Client: An arginine projects from a helix of the plasmid stabilization system protein ParE, right where my 81-residue minibinder sits.

The target sequence is: MAAKRAGETILKSVRALGVNPRMGRLVEDLPEQYREWLIDFGDSGYVARYRIDGDTLTILAVRHLKEAGF

The starting binder is: SIDFQEVMERVLEESETDDPDEIVEELETAMKEHLKKVKTKKAKEQVVADFLLMKNLIYFFLSEEDKGGTFGTDYTIPILN

Predicted starting complex, target first:
Amino acid sequence: MAAKRAGETILKSVRALGVNPRMGRLVEDLPEQYREWLIDFGDSGYVARYRIDGDTLTILAVRHLKEAGF
Amino acid sequence: SIDFQEVMERVLEESETDDPDEIVEELETAMKEHLKKVKTKKAKEQVVADFLLMKNLIYFFLSEEDKGGTFGTDYTIPILN
């Protein structure tokens, strides 16, 4: 089931971000606390936007990468 | 003690059903058992937050698998050294 695999992949990525919070890319026009991380999944992926606040990390959004076409 | 995120990963890996409601029920059962093992209020709250994140992700991806969309959250974790 794709939903189980997507959920598992995102959980693993969140754990990795908690260990290495600065591995995500800075977001243009946002303060340096905000980052995005590309999560590979199948032929596409997801982008997790998060914020670093001292000793904590908050996941703000997860979205699909837009694929070519509609 | 055992990390609840690892418990959830194992539940998902070993689950024999593809029904999301049944999978979420298996995760909820695992959460209730794990809560017996954690001692502090803060640790219990993190376990519940972890469960709710996974539950919401499972249902989000069932509804948005092909089309994109944005899952919004305020899920917070400690940064590990």
């Amino acid at each position: 089931m794709a939903a189980k695999r997507a959920g598992e992949t995102i959980l693993k990525s969140v754990r990795a971000l908690g260990v290495n919070p600065r591995m995500g890319r800075l977001v243009e026009d946002l303060p340096e606390q905000y980052r995005e991380w590309l999560i590979d999944f199948g032929d596409s992926g997801y982008v997790a936007r998060y914020r670093i606040d001292g000793d904590t990390l908050t996941i703000l959004a997860v979205r699909h990468l837009k694929e070519a076409g509609f | 003690s055992i990390d609840f995120q690892e418990v959830m990963e194992r539940v998902l890996e070993e689950s024999e059903t593809d029904d999301p409601d049944e999978i979420v029920e298996e995760l909820e059962t695992a959460m209730k058992e794990h809560l017996k093992k954690v001692k502090t209020k803060k640790a219990k709250e993190q376990v519940v937050a972890d469960f709710l994140l996974m539950k919401n992700l499972i249902y989000f991806f069932l509804s948005e698998e092909d089309k994109g969309g944005t899952f919004g959250t305020d899920y917070t974790i400690p940064i590990l050294n």

How do they fit together?

Consultant: All structures and outcomes here are model predictions, untested by experiment. That arginine is the target's R15. The binder's helices lie against the helix carrying it, while the binder's tail pairs with a target strand running through L57 to V62. Each candidate makes changes to the running best binder and is compared with it.

Client: What do the loop changes D66E and L80K do?

Consultant: The ranking hardly moves, so neither stays. Position 66 has no steady target contact either way. Position 80 bonds to target G18 through its backbone, which lysine does just as leucine does.

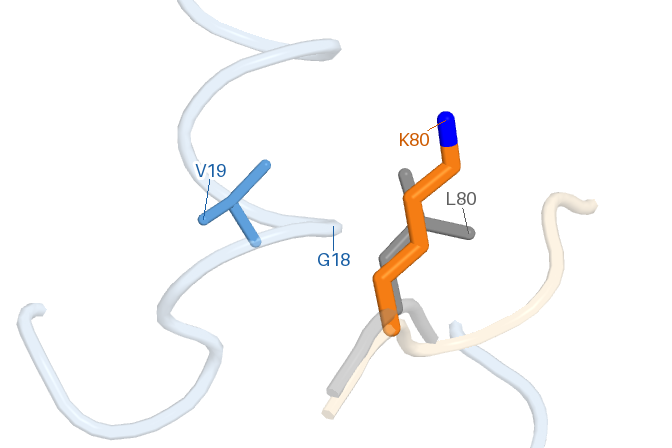
L80K beside target G18 and V19, with the old side chain gray, the new one orange and target residues blue. The close-ups each come from a single predicted structure, whose polar contacts are dashed; the text counts only contacts that most of the models share.

Client: And F61L in the third helix, with E64H in the following loop?

Consultant: This candidate ranks better and becomes the running best. Leucine meets the same target patch as phenylalanine: A3, A6, I10 and Y46. Position 64 remains without a steady partner, while binder S15 gains hydrogen bonds to target K4. The smaller leucine may fit more comfortably, but neither change can be credited alone.

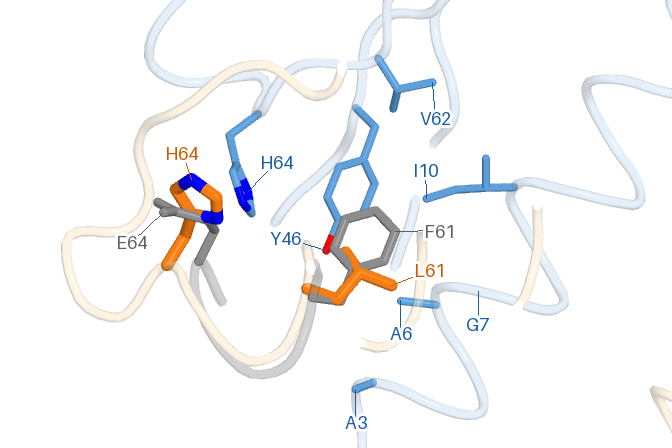
F61L and E64H, shown with target A3, A6, I10 and Y46.

Client: How about D18V in a loop and M54H in the third helix?

Consultant: They are predicted to weaken binding greatly and are dropped. Valine still touches target M1 but cannot keep aspartate's salt bridge to K4. The more polar histidine retains methionine's contact with target L11 but loses G7. Either change could be responsible.

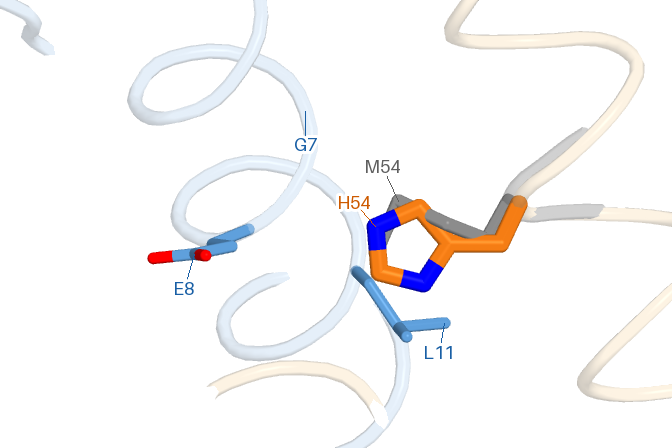
M54H near target G7, E8 and L11.

Client: What about T73N, between the binder's strands?

Consultant: It ranks far worse, so threonine stays. Threonine rests against target I59 and shares a backbone hydrogen bond with L60; asparagine bonds to target R51 instead. Binder F71 also loses its backbone bond to target V62, suggesting that the strand pairing is disturbed.

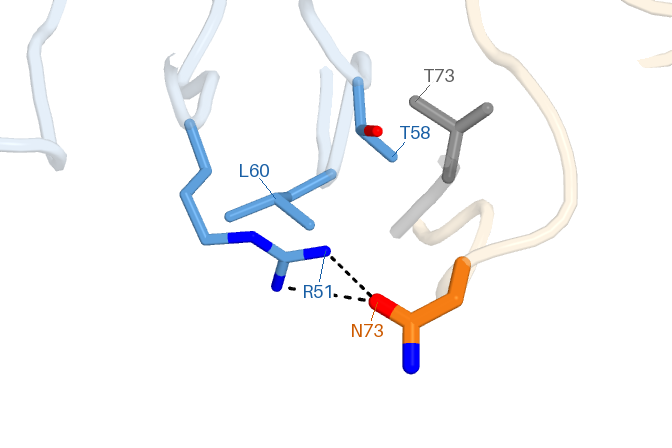
T73N near target R51, T58 and L60, with the old binder overlaid on the new pose.

Client: And F60I in the third helix, with I77L in the second strand?

Consultant: Predicted binding is much weaker, and both are discarded. Position 60 loses its contact with target H64. Leucine at 77 keeps isoleucine's contacts with target R15 and L57, backbone bond included. The missing aromatic ring may matter, but so may the altered shape at 77.

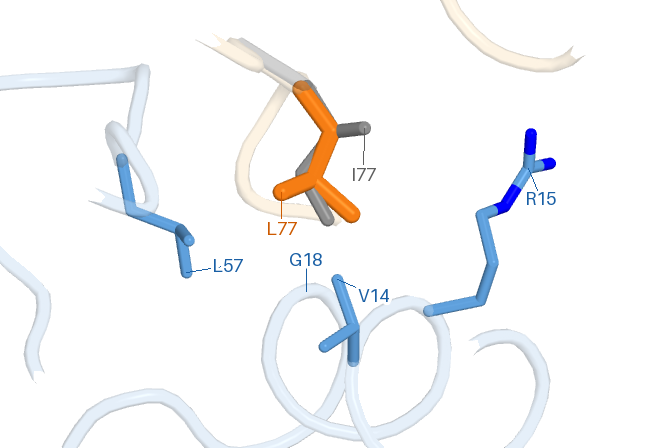
I77L among target V14, R15, G18 and L57.

Client: How does the loop change K67T fare?

Consultant: It ranks about level and is not kept. Lysine has no steady target partner and threonine only grazes target K66, so the position seems peripheral.

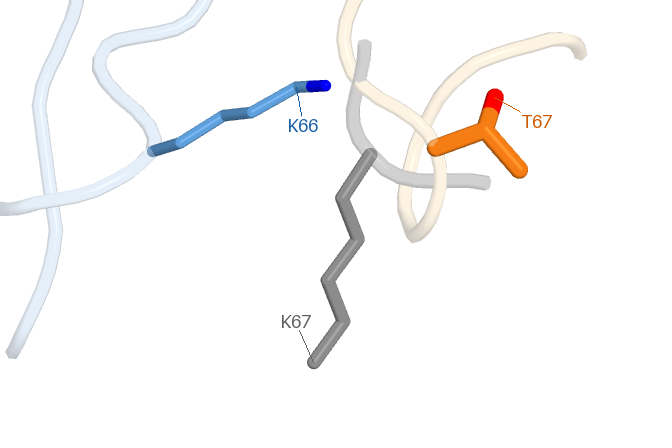
K67T beside target K66.

Client: What happens with D18E?

Consultant: Predicted binding is essentially unchanged, and aspartate stays. The longer glutamate keeps the negative charge and the contact with target M1, but loses the salt bridge to K4. That bridge therefore looks dispensable, at least while the residue remains acidic.

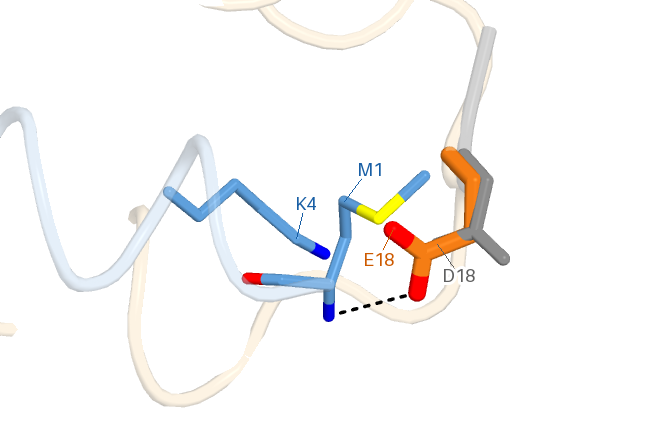
D18E with target M1 and K4.

Client: And Y75M in the second strand?

Consultant: It roughly ties with the running best, which stands. Methionine gives up tyrosine's contacts with target V14 and R15 but still touches I59 and bonds to its backbone. Shifts elsewhere, including a salt bridge from binder E9 to target R15, may compensate.

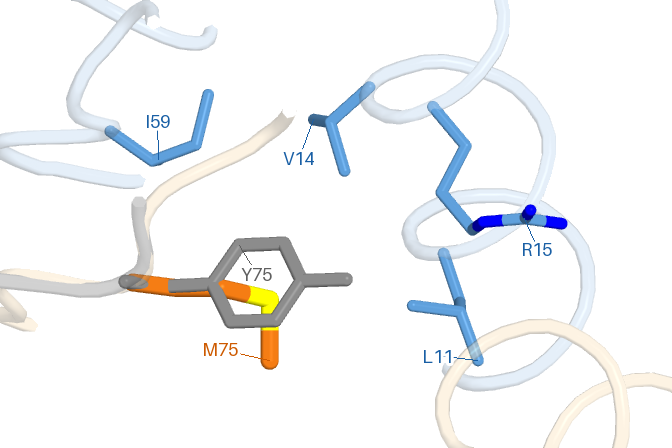
Y75M near target V14, R15 and I59.

Client: What does L62A do in the third helix?

Consultant: It is predicted to strengthen binding and is carried forward. Leucine presses against target A3, whereas alanine just brushes M1 and A3. Meanwhile, binder E6 and E9 gain contact with target R15, E9 through a salt bridge. Less bulk may let the helices settle differently against the target.

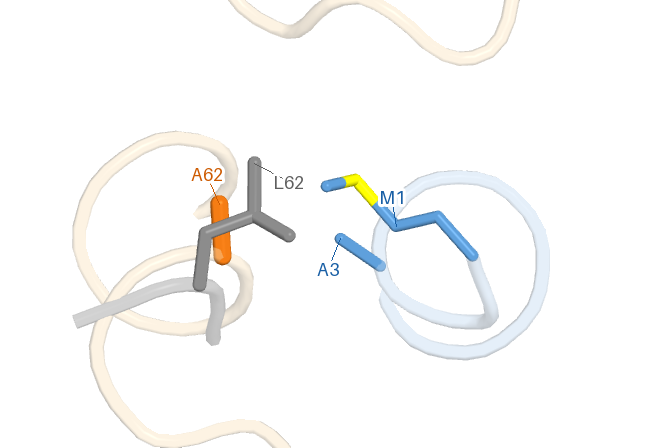
L62A beside target M1 and A3.

Client: How about K67H with F71I in the first strand?

Consultant: The rank is much the same, so neither is adopted. Position 67 only skims the target, at K66 instead of H64. Isoleucine preserves phenylalanine's packing and backbone bond with target V62, suggesting that position 71 does not require a ring.

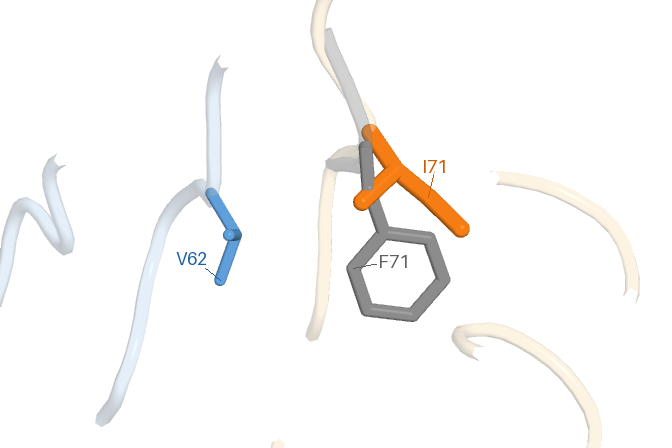
F71I next to target V62.

Client: And L12G in the first helix, with F71Q?

Consultant: That pair ranks far worse and is set aside. Glycine loses leucine's packing against target K4 and E8, and its backbone bonds to K4 instead of R5. Glutamine loses both the packing and the backbone bond at target V62. A looser helix and a more polar strand are both plausible causes.

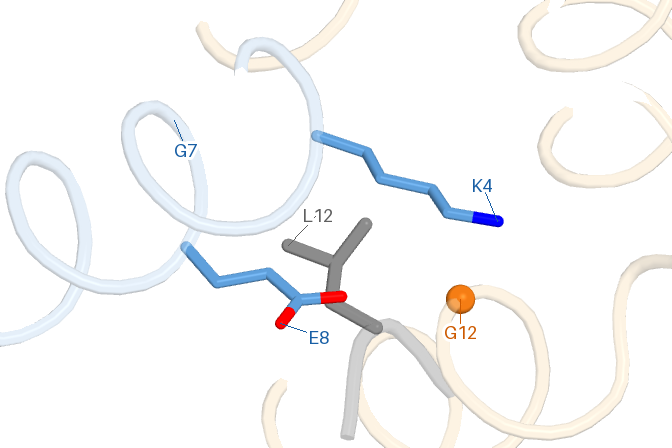
L12G near target K4, G7 and E8.

Client: What of I2V and E9D, both in the first helix?

Consultant: Together they are predicted to weaken binding, so neither stays. Position 2 loses only a glancing contact with target R15. Glutamate at 9 reaches target L11, K12 and R15, whereas the shorter aspartate sits beside target E8. Repulsion between those acids may contribute, though the pairing leaves that uncertain.

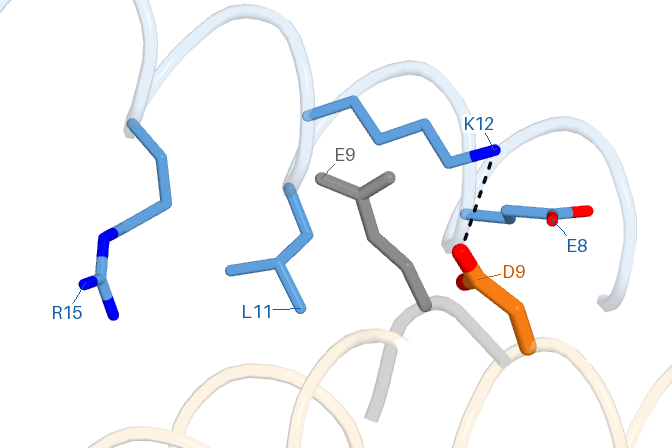
E9D among target E8, L11, K12 and R15.

Client: And F71E by itself?

Consultant: It ranks much worse, and phenylalanine remains. Glutamate loses the packing and backbone bond with target V62, only grazing L60, A61 and R63. Alongside the isoleucine and glutamine candidates, this suggests that a hydrophobic side chain helps hold the strands together here.

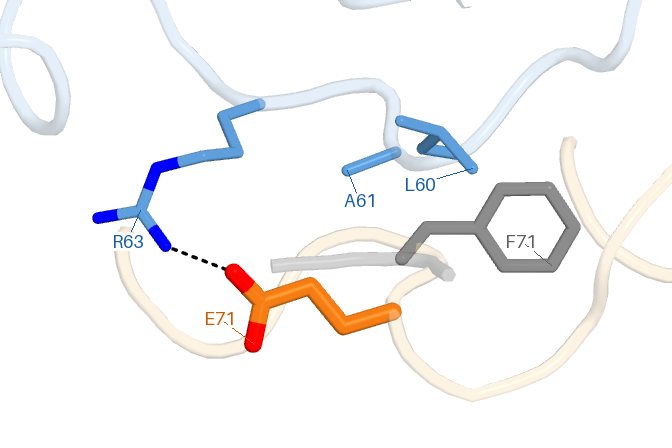
F71E near target L60, A61 and R63, with the old binder overlaid on the new pose.

Client: What about L61F with A62V?

Consultant: Predicted binding weakens sharply, so both are rejected. Position 61 still meets target A3, A6, I10 and Y46, and position 62 still brushes M1 and A3, so these contacts do not explain it. Added bulk may shift the helices, since binder E6 and E9 no longer lie against target R15.

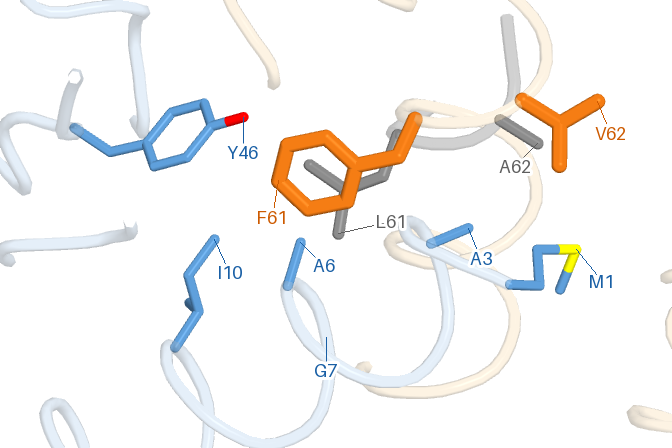
L61F and A62V with target M1, A3, A6, I10 and Y46.

Client: How does G68R do in the loop?

Consultant: It makes no clear difference to the ranking, and glycine stays. Glycine lightly touches target H64 and E67, and arginine only H64, so the added charge finds no salt bridge.

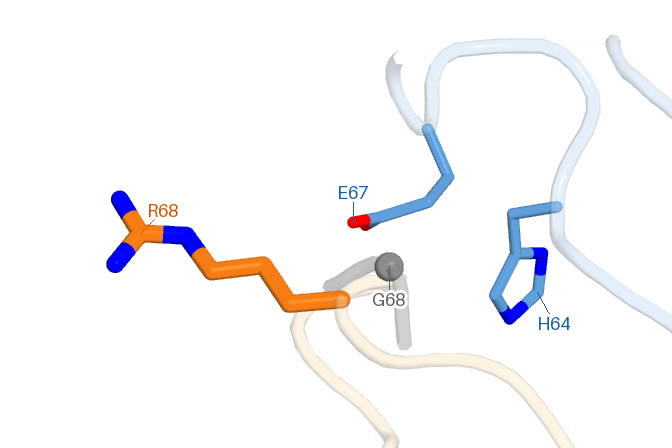
G68R near target H64 and E67.

Client: And E9I in the first helix?

Consultant: This ranks better and joins the running best. Isoleucine keeps contact with target L11 and K12 while giving up the salt bridge to R15, and binder Y75 regains target V14. A nonpolar side chain probably suits L11 and avoids placing an acid near target E8.

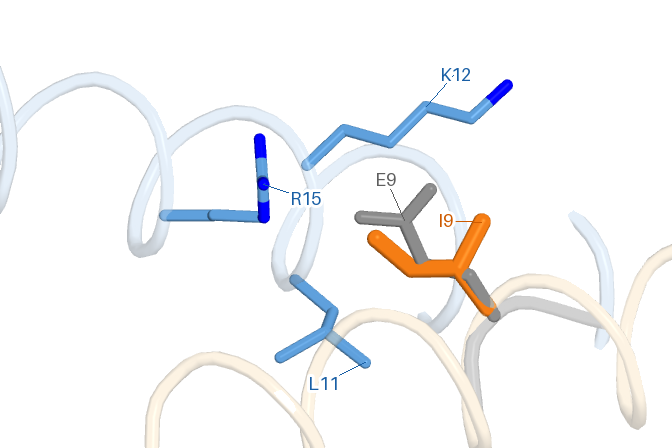
E9I beside target L11, K12 and R15.

Client: What does M54L do?

Consultant: Predicted binding holds steady, and methionine is retained. Leucine stays against target G7 but loses L11. Histidine does the reverse, hinting that nonpolar contact at G7 matters more, although D18V confounds that comparison.

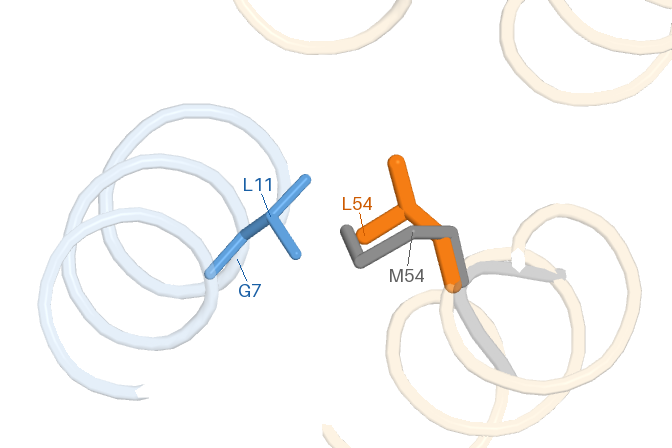
M54L with target G7 and L11.

Client: And L12F?

Consultant: It ranks about the same and is not taken up. Leucine touches target E8 and makes a backbone hydrogen bond to R5. Phenylalanine lacks that bond but spreads across target K4, G7, E8 and L11, so broader contact need not improve the ranking.

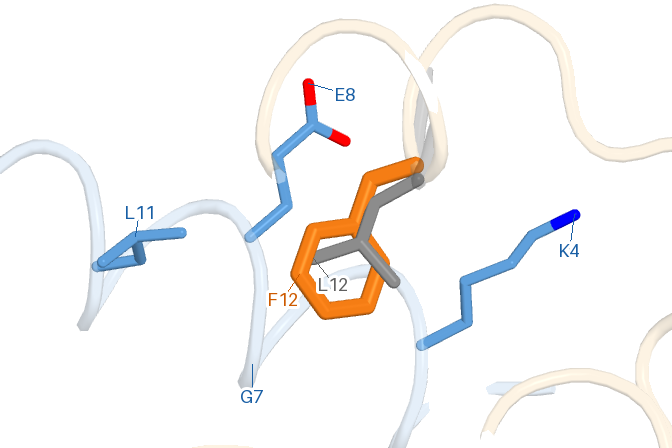
L12F among target K4, G7, E8 and L11.

Client: Which candidate is best overall?

Consultant: The one carrying E9I, F61L, L62A and E64H. It ranks far better than the start, and its interface is confidently predicted.

Its sequence is: SIDFQEVMIRVLEESETDDPDEIVEELETAMKEHLKKVKTKKAKEQVVADFLLMKNLIYFLASHEDKGGTFGTDYTIPILN

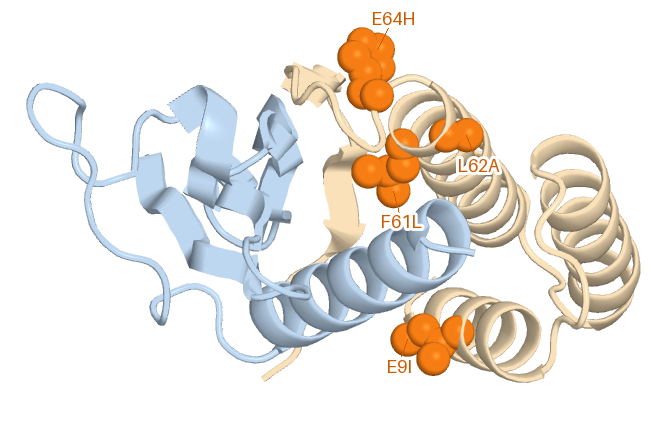
The whole final complex, with the target pale blue, the binder pale orange and side chains that differ from the start as orange spheres.

Client: So what does this target want from a binder?

Consultant: The predictions favor a tail whose backbone pairs with the target through binder positions 71, 73, 75, 77 and 79. That goes with a hydrophobic residue at 71, phenylalanine or isoleucine, against target V62, and with threonine at 73.

Against the target helix, they favor nonpolar side chains: isoleucine at binder position 9, methionine or leucine at 54, and leucine at 61 beside a small alanine at 62. Position 12 accepts leucine or phenylalanine, 18 accepts either acid, and loop positions 66 to 68 and 80 tolerate the changes tried.

They argue against glutamate at 71, asparagine at 73 and extra bulk across 61 and 62. On the less certain evidence of paired changes, they also favor keeping binder F60 and I77, and avoiding aspartate at 9, glycine at 12, valine at 18, histidine at 54 and glutamine at 71.